# Variants of a minibinder against methylated-DNA--[protein]-cysteine S-methyltransferase

The target is methylated-DNA--[protein]-cysteine S-methyltransferase.

Target sequence: MEQEQYNSVTTRICKVVALIPTGYVASYGQVADLAGLPGRARSVSRALNQAPKALNLPWHRVVNSQNKLSFAKYSELYQAQKQLLLAEGVCFKGLTIAAEHRWQPPLSTLLQLEF

Starting binder sequence: SNEDDRREIDMLLMALNQIDITERILKRRIRRLIKAGASEGEIMKVIKQLINLMKLKKRIEDYLARKLAAQ

Predicted starting complex, target first:
């Protein structure tokens, strides 16, 4: 049985998230697209919850399509994500992450993501 | 819902793990800045980030304890 060698939805999403560089962010939709799962942005949040914690995935670099954090503003998760991004040098303009922090993967990175 | 609560708890546990990693990175950065002779302002900025993460870690731990006790 070699099914697990190819990928699961979770494995493909984790691979994309792990490639988001320090100081940059990607949307749930962008991650889904790069994982070969267009239109399945909800699968990204589920995969992040299911991923082995030992992978230390940079879940904090995944944001909504408006470049905002998707958690409730006063929640502990919102504060955690914000502080982690601030520690990486990410700038906020009000509630929105500055556009220069949006990840634009180079072709060489895109070629690594063949599924 | 129970699904939403479980999802939040799992994410907070992941946040604590990332905070631990980031604290180690910030501590290493502080040591390197000191050895490089960086300005006091640069060093203090990183120390403030570290202290903010330490405070946030405590708040998350307290929140998780309350949430799990309500289960």
């Amino acid at each position: 049985m070699e099914q697990e060698q190819y990928n699961s939805v979770t494995t493909r999403i984790c691979k994309v998230v792990a490639l988001i560089p320090t100081g940059y962010v990607a949307s749930y939709g962008q991650v889904a697209d790069l994982a070969g799962l267009p239109g399945r942005a909800r699968s990204v949040s589920r995969a992040l919850n299911q991923a082995p914690k030992a992978l230390n995935l940079p879940w904090h670099r995944v944001v909504n399509s408006q470049n905002k954090l998707s958690f409730a503003k006063y929640s502990e998760l919102y504060q955690a994500q914000k502080q982690l991004l601030l520690a990486e040098g990410v700038c906020f303009k009000g509630l929105t992450i500055a556009a220069e922090h949006r990840w634009q993967p180079p072709l060489s990175t895109l070629l690594q993501l063949e599924f | 819902s129970n699904e939403d609560d479980r999802r939040e708890i799992d994410m907070l546990l992941m946040a604590l793990n990332q905070i631990d990693i980031t604290e180690r990175i910030l501590k290493r950065r502080i040591r390197r800045l000191i050895k490089a002779g960086a300005s006091e302002g640069e060093i203090m900025k990183v120390i403030k980030q570290l202290i903010n993460l330490m405070k946030l870690k405590k708040r998350i731990e307290d929140y998780l304890a309350r949430k799990l006790a309500a289960q």

Every structure and binding outcome described here comes from computation, and none from experiment.

1. Should Leu56Phe be kept or tossed, as far as binding goes? Either would do, since predicted binding is about the same. Position 56 lies in the binder's second helix, and the binder cannot be placed reliably on the target with either residue there, so the comparison says little about what the position prefers. The starting design remains the parent, meaning the best design so far and the one from which the next variant is made.

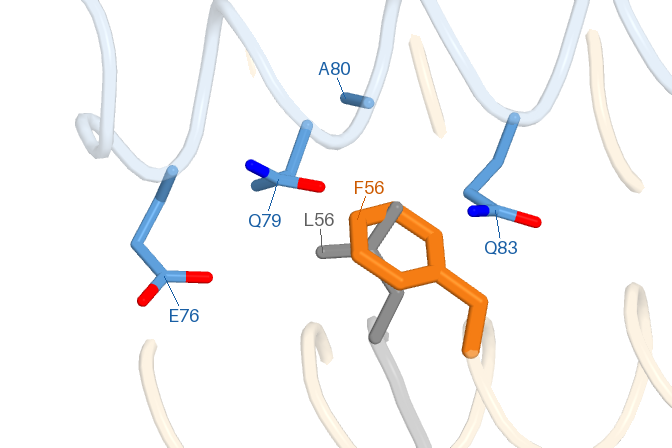
Binder mutation Leu56Phe is shown with target Glu76, Gln79, Ala80 and Gln83, with the old side chain in gray, the new one in orange and target residues in blue. The close-ups each come from a single predicted structure, whose polar contacts are dashed; a bond that most other predictions lack is treated as absent in the text.

2. Does Asp10Asn affect how the binder binds the target? It seems to: predicted binding improves greatly. The binder now takes up a well-defined position, in which Asn10, on its first helix, just grazes target Asn49. So light a contact hardly explains so large a gain. Asparagine is close to aspartate in shape but is neutral and can donate hydrogen bonds, which suggests that a negative charge is unwelcome here. This variant becomes the parent.

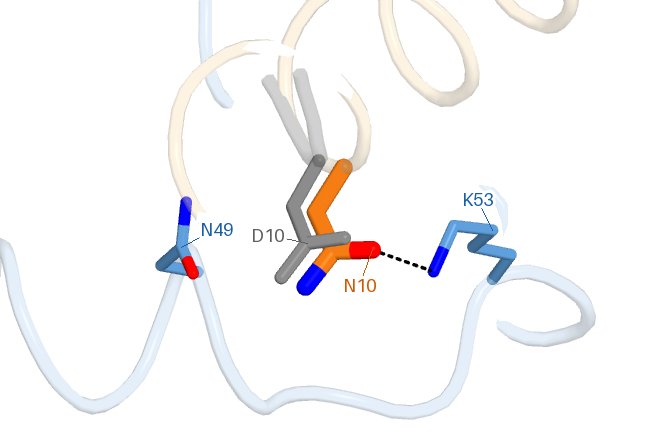
Binder mutation Asp10Asn is shown with target Asn49 and Lys53.

3. Does Leu13Glu make this a weaker binder of the target? No, modelled binding is essentially unchanged. Leu13, in the binder's first helix, rests against target Lys53. Glutamate keeps that contact and adds a salt bridge, but an exposed charge pair may only just repay the cost of shedding water. The parent keeps Leu13.

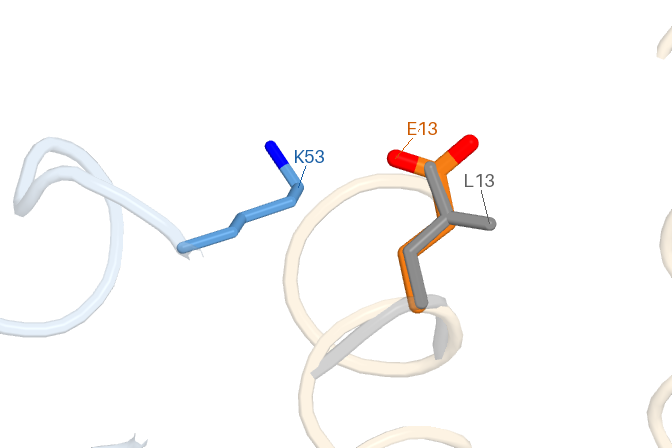
Binder mutation Leu13Glu is shown with target Lys53.

4. Is binding diminished in the Arg7Ser + Asn10Trp variant? Yes, it is predicted to be. In the first helix, binder Arg7 lies against target Asn49 and hydrogen-bonds to it through the backbone, whereas Ser7 makes a hydrogen bond without the packing. Binder Trp10 reaches much further than asparagine, touching target Asn49, Pro52 and Lys53 and bonding to the backbone of Asn49 and Ala51. Binder Arg59 also meets target Glu76. Lost packing at position 7 or excess bulk at position 10 could outweigh these additions, and neither mutation is kept.

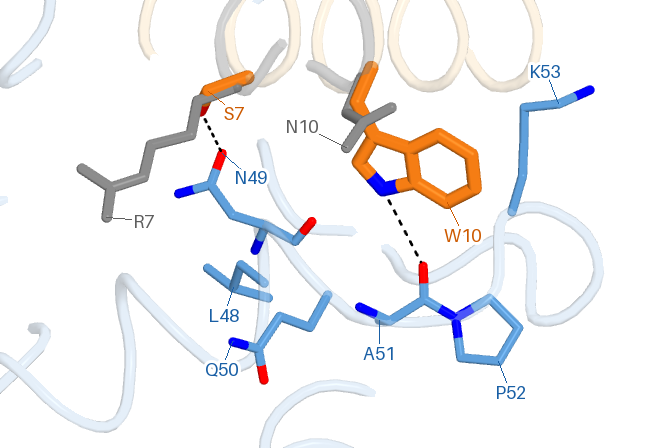
Binder mutations Arg7Ser + Asn10Trp are shown with the target stretch from Leu48 to Lys53.

5. If Ile60Glu were the only difference from the parent, would binding remain the same? No, it would be expected to fall sharply. Ile60, in the binder's second helix, lightly touches target Glu76 and Ala80, and with glutamate there the binder has no dependable placement. A likely reason is repulsion between the new negative charge and target Glu76. Ile60 stays.

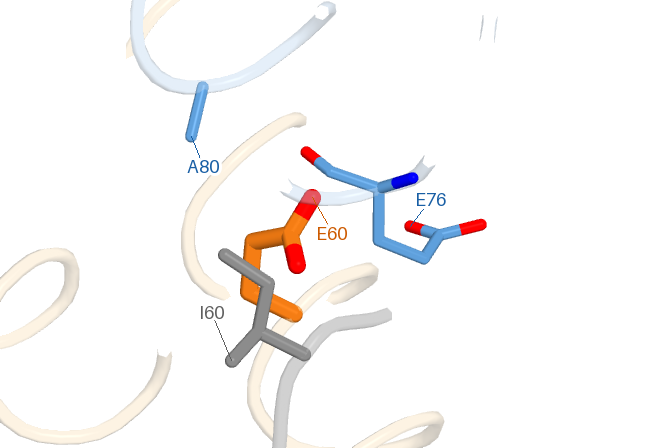
Binder mutation Ile60Glu is shown with target Glu76 and Ala80.

6. Is Asn10Ser one to keep or to toss? Toss it, because predicted binding worsens. Where binder Asn10 only brushes target Asn49, serine hydrogen-bonds to that residue's backbone and to target Lys53, and binder Met14 gains contact with Lys53 too. These added contacts do not explain the decline. The parent retains Asn10.

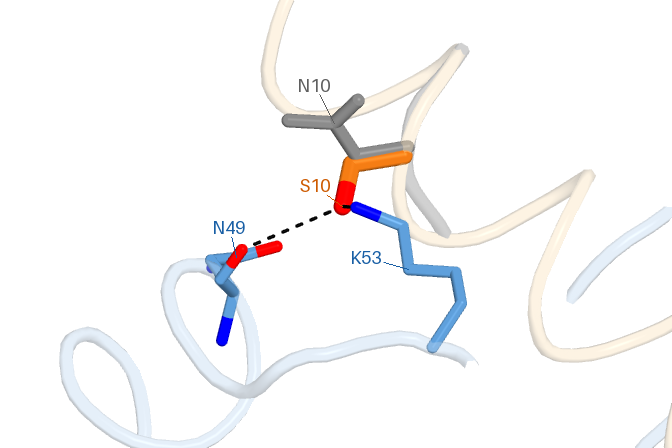
Binder mutation Asn10Ser is shown with target Asn49 and Lys53.

7. Does Leu53Ile have any effect on binding? It appears to: computed binding weakens. In the second helix, binder Leu53 sits against target Gln83, while isoleucine meets target Ala87 instead. The first helix changes its contacts as well. Binder Gln18, Thr22 and Leu26 lose their packing against target Trp59, Leu84 and Ala87, respectively, while binder Glu8 picks up target Leu77 and binder Met14 picks up target Lys53. Isoleucine branches closer to the backbone than leucine, which may alter how both helices sit on the target. Leu53 stays.

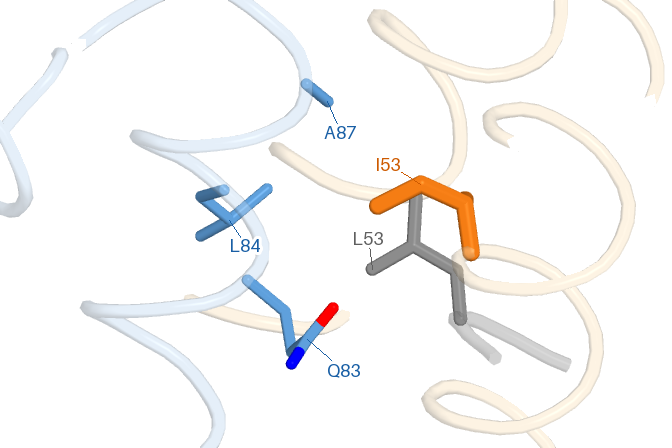
Binder mutation Leu53Ile is shown with target Gln83, Leu84 and Ala87.

8. Does Gln18Tyr + Leu26Phe make the binder weaker? Yes, much weaker, according to the prediction. Both positions are in the first helix. Binder Gln18 hydrogen-bonds to the target's loop backbone at Asn56 and Leu57 and nestles against Trp59, His60 and Leu84. Tyrosine lies along that loop but gives up the Leu57 bond and the Trp59 contact. Binder Phe26 touches target Ala87, as leucine does. Elsewhere, binder Met11 and Met14 gain contacts, while Arg7, Ile21 and Thr22 lose some. Losing an amide that can bond to two backbone sites is a plausible cause, although neither mutation is tested alone. The parent is unchanged.

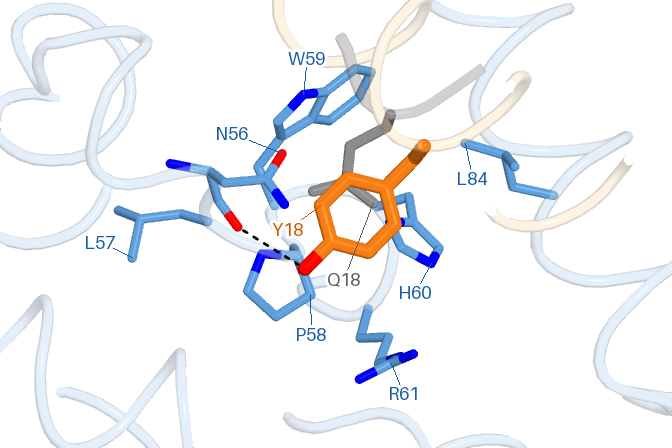
Binder mutation Gln18Tyr is shown with target Asn56, Leu57, Pro58, Trp59, His60 and Leu84.

9. Is binding to the target reduced in the Leu13Glu + Tyr63Lys variant? No, it is predicted to be enhanced. Binder Glu13 again adds a salt bridge to target Lys53. In the second helix, binder Tyr63 has no lasting contact with the target, whereas Lys63 lies against target Glu76 and forms a salt bridge with it. Binder Met11 also trades target Trp59 for Phe71. Since Leu13Glu alone makes little difference to the same parent, the gain probably comes from Lys63, by itself or together with Glu13. Both mutations pass into the new parent.

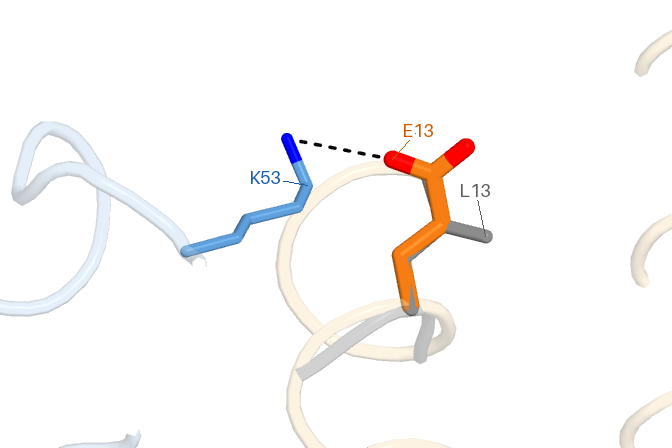
Binder mutation Leu13Glu, one of this pair, is shown with target Lys53.

10. If Asn10Ser + Glu13Arg were all that separated a variant from the parent, would binding stay the same? No, it would be expected to decrease. In this parent, binder Asn10 hydrogen-bonds to target Asn49, and serine does so too while adding a bond to its backbone. However, binder Arg7 loses both its packing and its backbone bond to Asn49. Binder Arg13 scarcely reaches target Lys53, and two like charges replace the Glu13 salt bridge. Ser10 is already unfavorable in variant 6, so the share due to the charge reversal is uncertain. Neither mutation is carried forward.

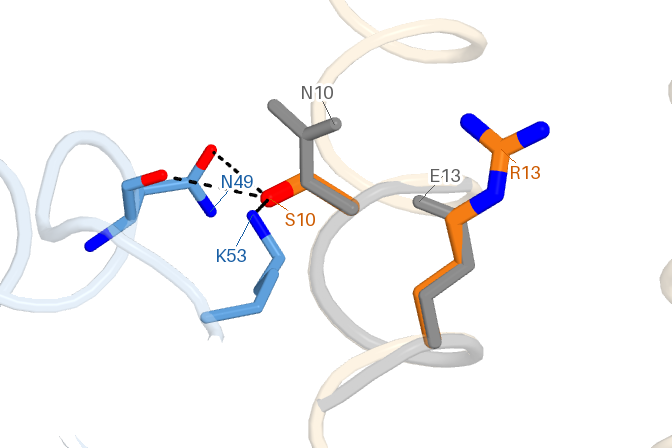
Binder mutations Asn10Ser + Glu13Arg are shown with target Asn49 and Lys53.

11. Should Thr22Trp + Leu56His be kept or tossed? Toss it, as modelled binding is far worse. In the first helix, binder Thr22 contacts target Leu84, and tryptophan spreads further to target Ala87, Glu88 and the target's own Thr22. Binder Leu56 covers target Gln79, Ala80 and Gln83, but histidine misses Ala80. Binder Arg29 also loses its hydrogen bond to the backbone of target Ala87, and binder Met11 moves from target Phe71 back to Trp59. Crowding by tryptophan or a poorer fit of the more polar histidine could be responsible. The parent stands.

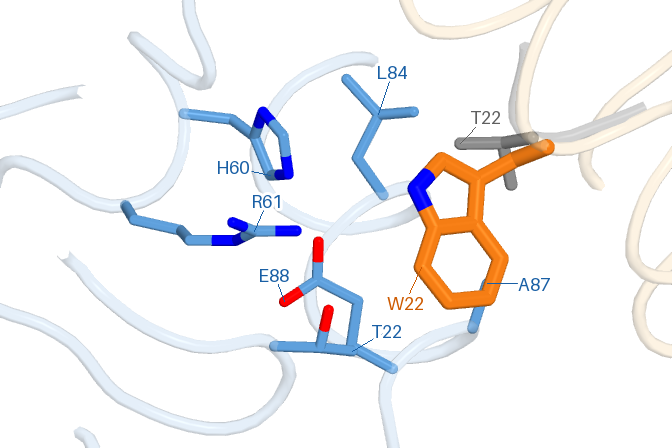
Binder mutation Thr22Trp is shown with target residues including Thr22, Leu84, Ala87 and Glu88.

12. Does Asp62Arg change how the binder binds the target? It doesn't appear to, with predicted binding about level. Neither residue at this second-helix position makes a persistent contact with the target, which probably explains why even a charge reversal matters so little. The parent keeps Asp62.

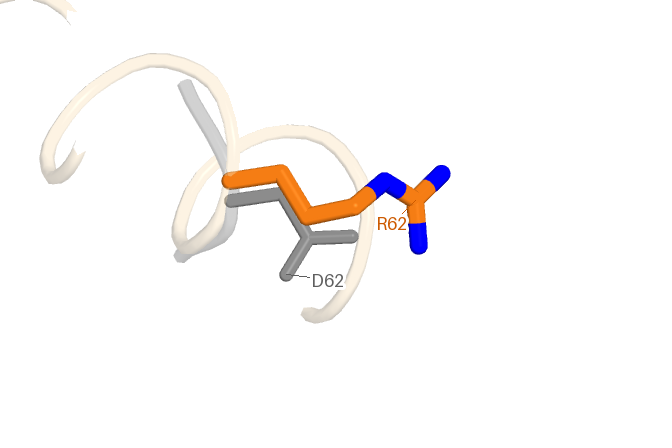
Binder mutation Asp62Arg is shown, with no target residue near enough to draw.

13. Does Leu56Asn + Ile60Trp give a weaker binder? Yes, it is predicted to be far weaker. In the parent, binder Leu56 and Ile60 lie along a target helix, the former against Gln79, Ala80 and Gln83 and the latter against Glu76. The variant has no reliable bound arrangement, so its contacts cannot be read. Asparagine takes away nonpolar surface and tryptophan adds considerable bulk, and either might spoil the fit between the helices. Both are left behind.

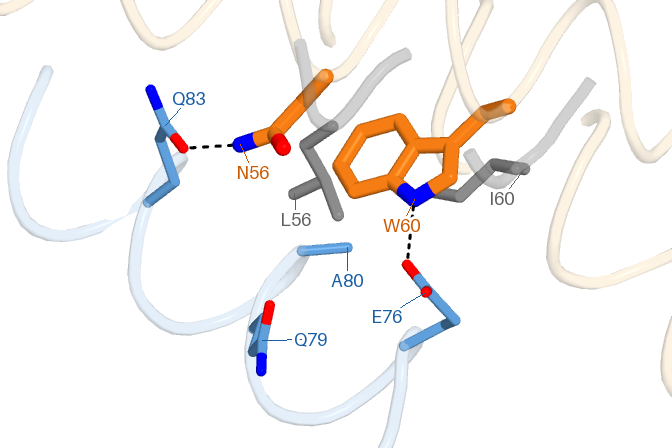
Binder mutations Leu56Asn + Ile60Trp are shown with target Glu76, Gln79, Ala80 and Gln83.

14. Is binding diminished in the Arg7Trp variant? No, computed binding is enhanced. Binder Trp7 preserves the packing and backbone hydrogen bond that arginine makes with target Asn49, and it extends onto target Ser45 and Arg46. The broad ring may cover this patch better, and removing a positive charge near target Arg46 may also help. This variant becomes the parent.

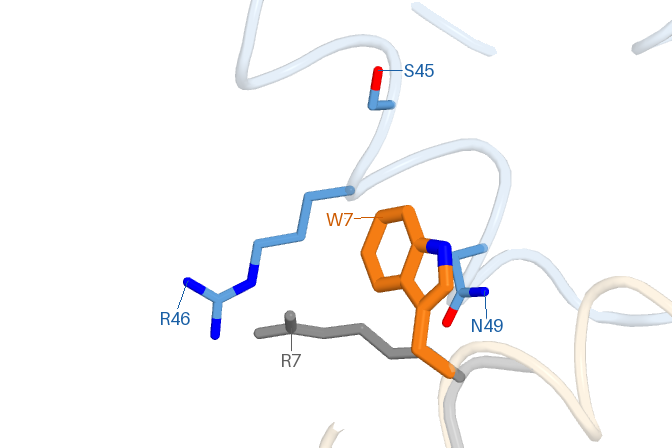
Binder mutation Arg7Trp is shown with target Ser45, Arg46 and Asn49.

15. With Glu13Gly + Ala15Arg as the only departure from the parent, would binding remain the same? No, it would be expected to drop steeply. In the parent's first helix, Glu13 forms its salt bridge with target Lys53 and Ala15 fits against target Trp59. The variant cannot be positioned on the target with any certainty. Glycine cannot make the salt bridge and tends to destabilize helices, while arginine may be too large for the space beside Trp59. Their effects cannot be separated here, and neither is kept.

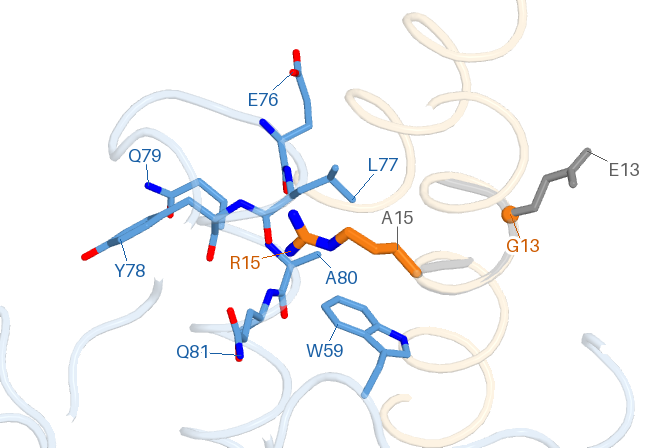
Binder mutations Glu13Gly + Ala15Arg are overlaid on the parent's pose, with target Trp59 and the stretch from Glu76 to Gln81.

16. Now that the parent carries Trp7, is Asp62Arg one to keep or to toss? Either, since predicted binding is again about the same. As in variant 12, neither aspartate nor arginine at binder position 62 holds a contact with the target. Asp62 remains.

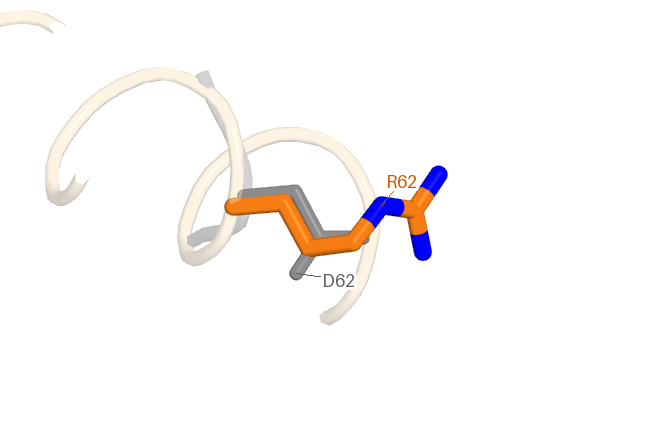
Binder mutation Asp62Arg is shown, with the target too distant to be drawn.

17. Does Ile47Thr affect binding to the target? It seems to: modelled binding improves. Position 47 is in the binder's second helix, and neither isoleucine nor the smaller, more polar threonine touches the target consistently, so the contacts do not account for the gain. The mutation is kept.

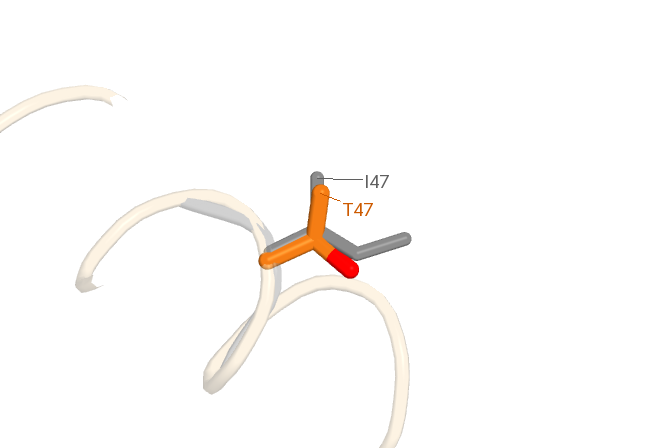
Binder mutation Ile47Thr is shown, with no target residue close enough to appear.

Variant 17 is the best design overall. It differs from the start by Arg7Trp + Asp10Asn + Leu13Glu + Ile47Thr + Tyr63Lys, has a confidently modelled interface, and is predicted to bind far better.

Final binder sequence: SNEDDRWEINMLEMALNQIDITERILKRRIRRLIKAGASEGEIMKVTKQLINLMKLKKRIEDKLARKLAAQ

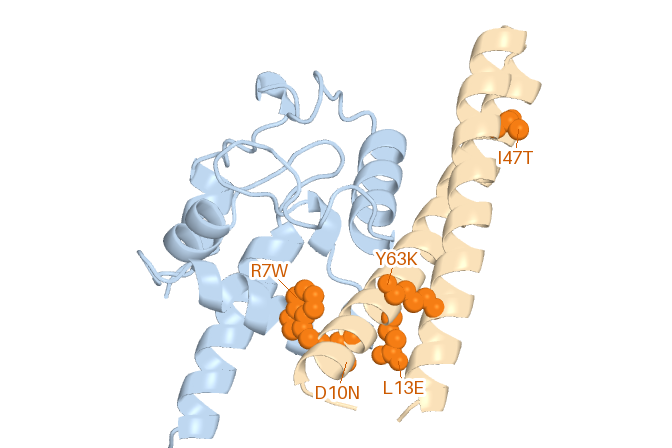
The whole final complex is shown with the target in pale blue, the binder in pale orange and the side chains that differ from the start as orange spheres.

Against this target, the predictions favor a binder whose first helix carries most of the interface. Beside target Asn49, they prefer tryptophan to arginine at binder position 7, and asparagine to serine or especially aspartate at position 10. Binder Met11, Met14 and Ala15 supply nonpolar packing around target Trp59, and binder Gln18 offers an amide to the backbone of target Asn56 and Leu57. Further along, binder Thr22 and Leu26 meet target Leu84 and Ala87, and binder Arg29 bonds to the Ala87 backbone. Binder Glu13 pairs with target Lys53, though it brings no clear predicted gain alone.

On the binder's second helix, the predictions favor medium-sized aliphatic side chains, namely Leu53, Leu56 and Ile60, together with a positive Lys63 opposite target Glu76. They also prefer threonine at position 47, for no reason visible in the contacts, and accept either charge at position 62.

The predictions argue against a negative charge at binder position 10 or 60 and against isoleucine at 53. Larger residues at 10, 15, 18, 22, 26 and 60, polar residues at 56, serine at 7, and glycine or arginine at 13 all call for caution, although each appears only in a pair of mutations and none can be blamed alone. Several variants add contacts yet lose predicted binding, so a new contact is best judged alongside what happens to the rest of the interface.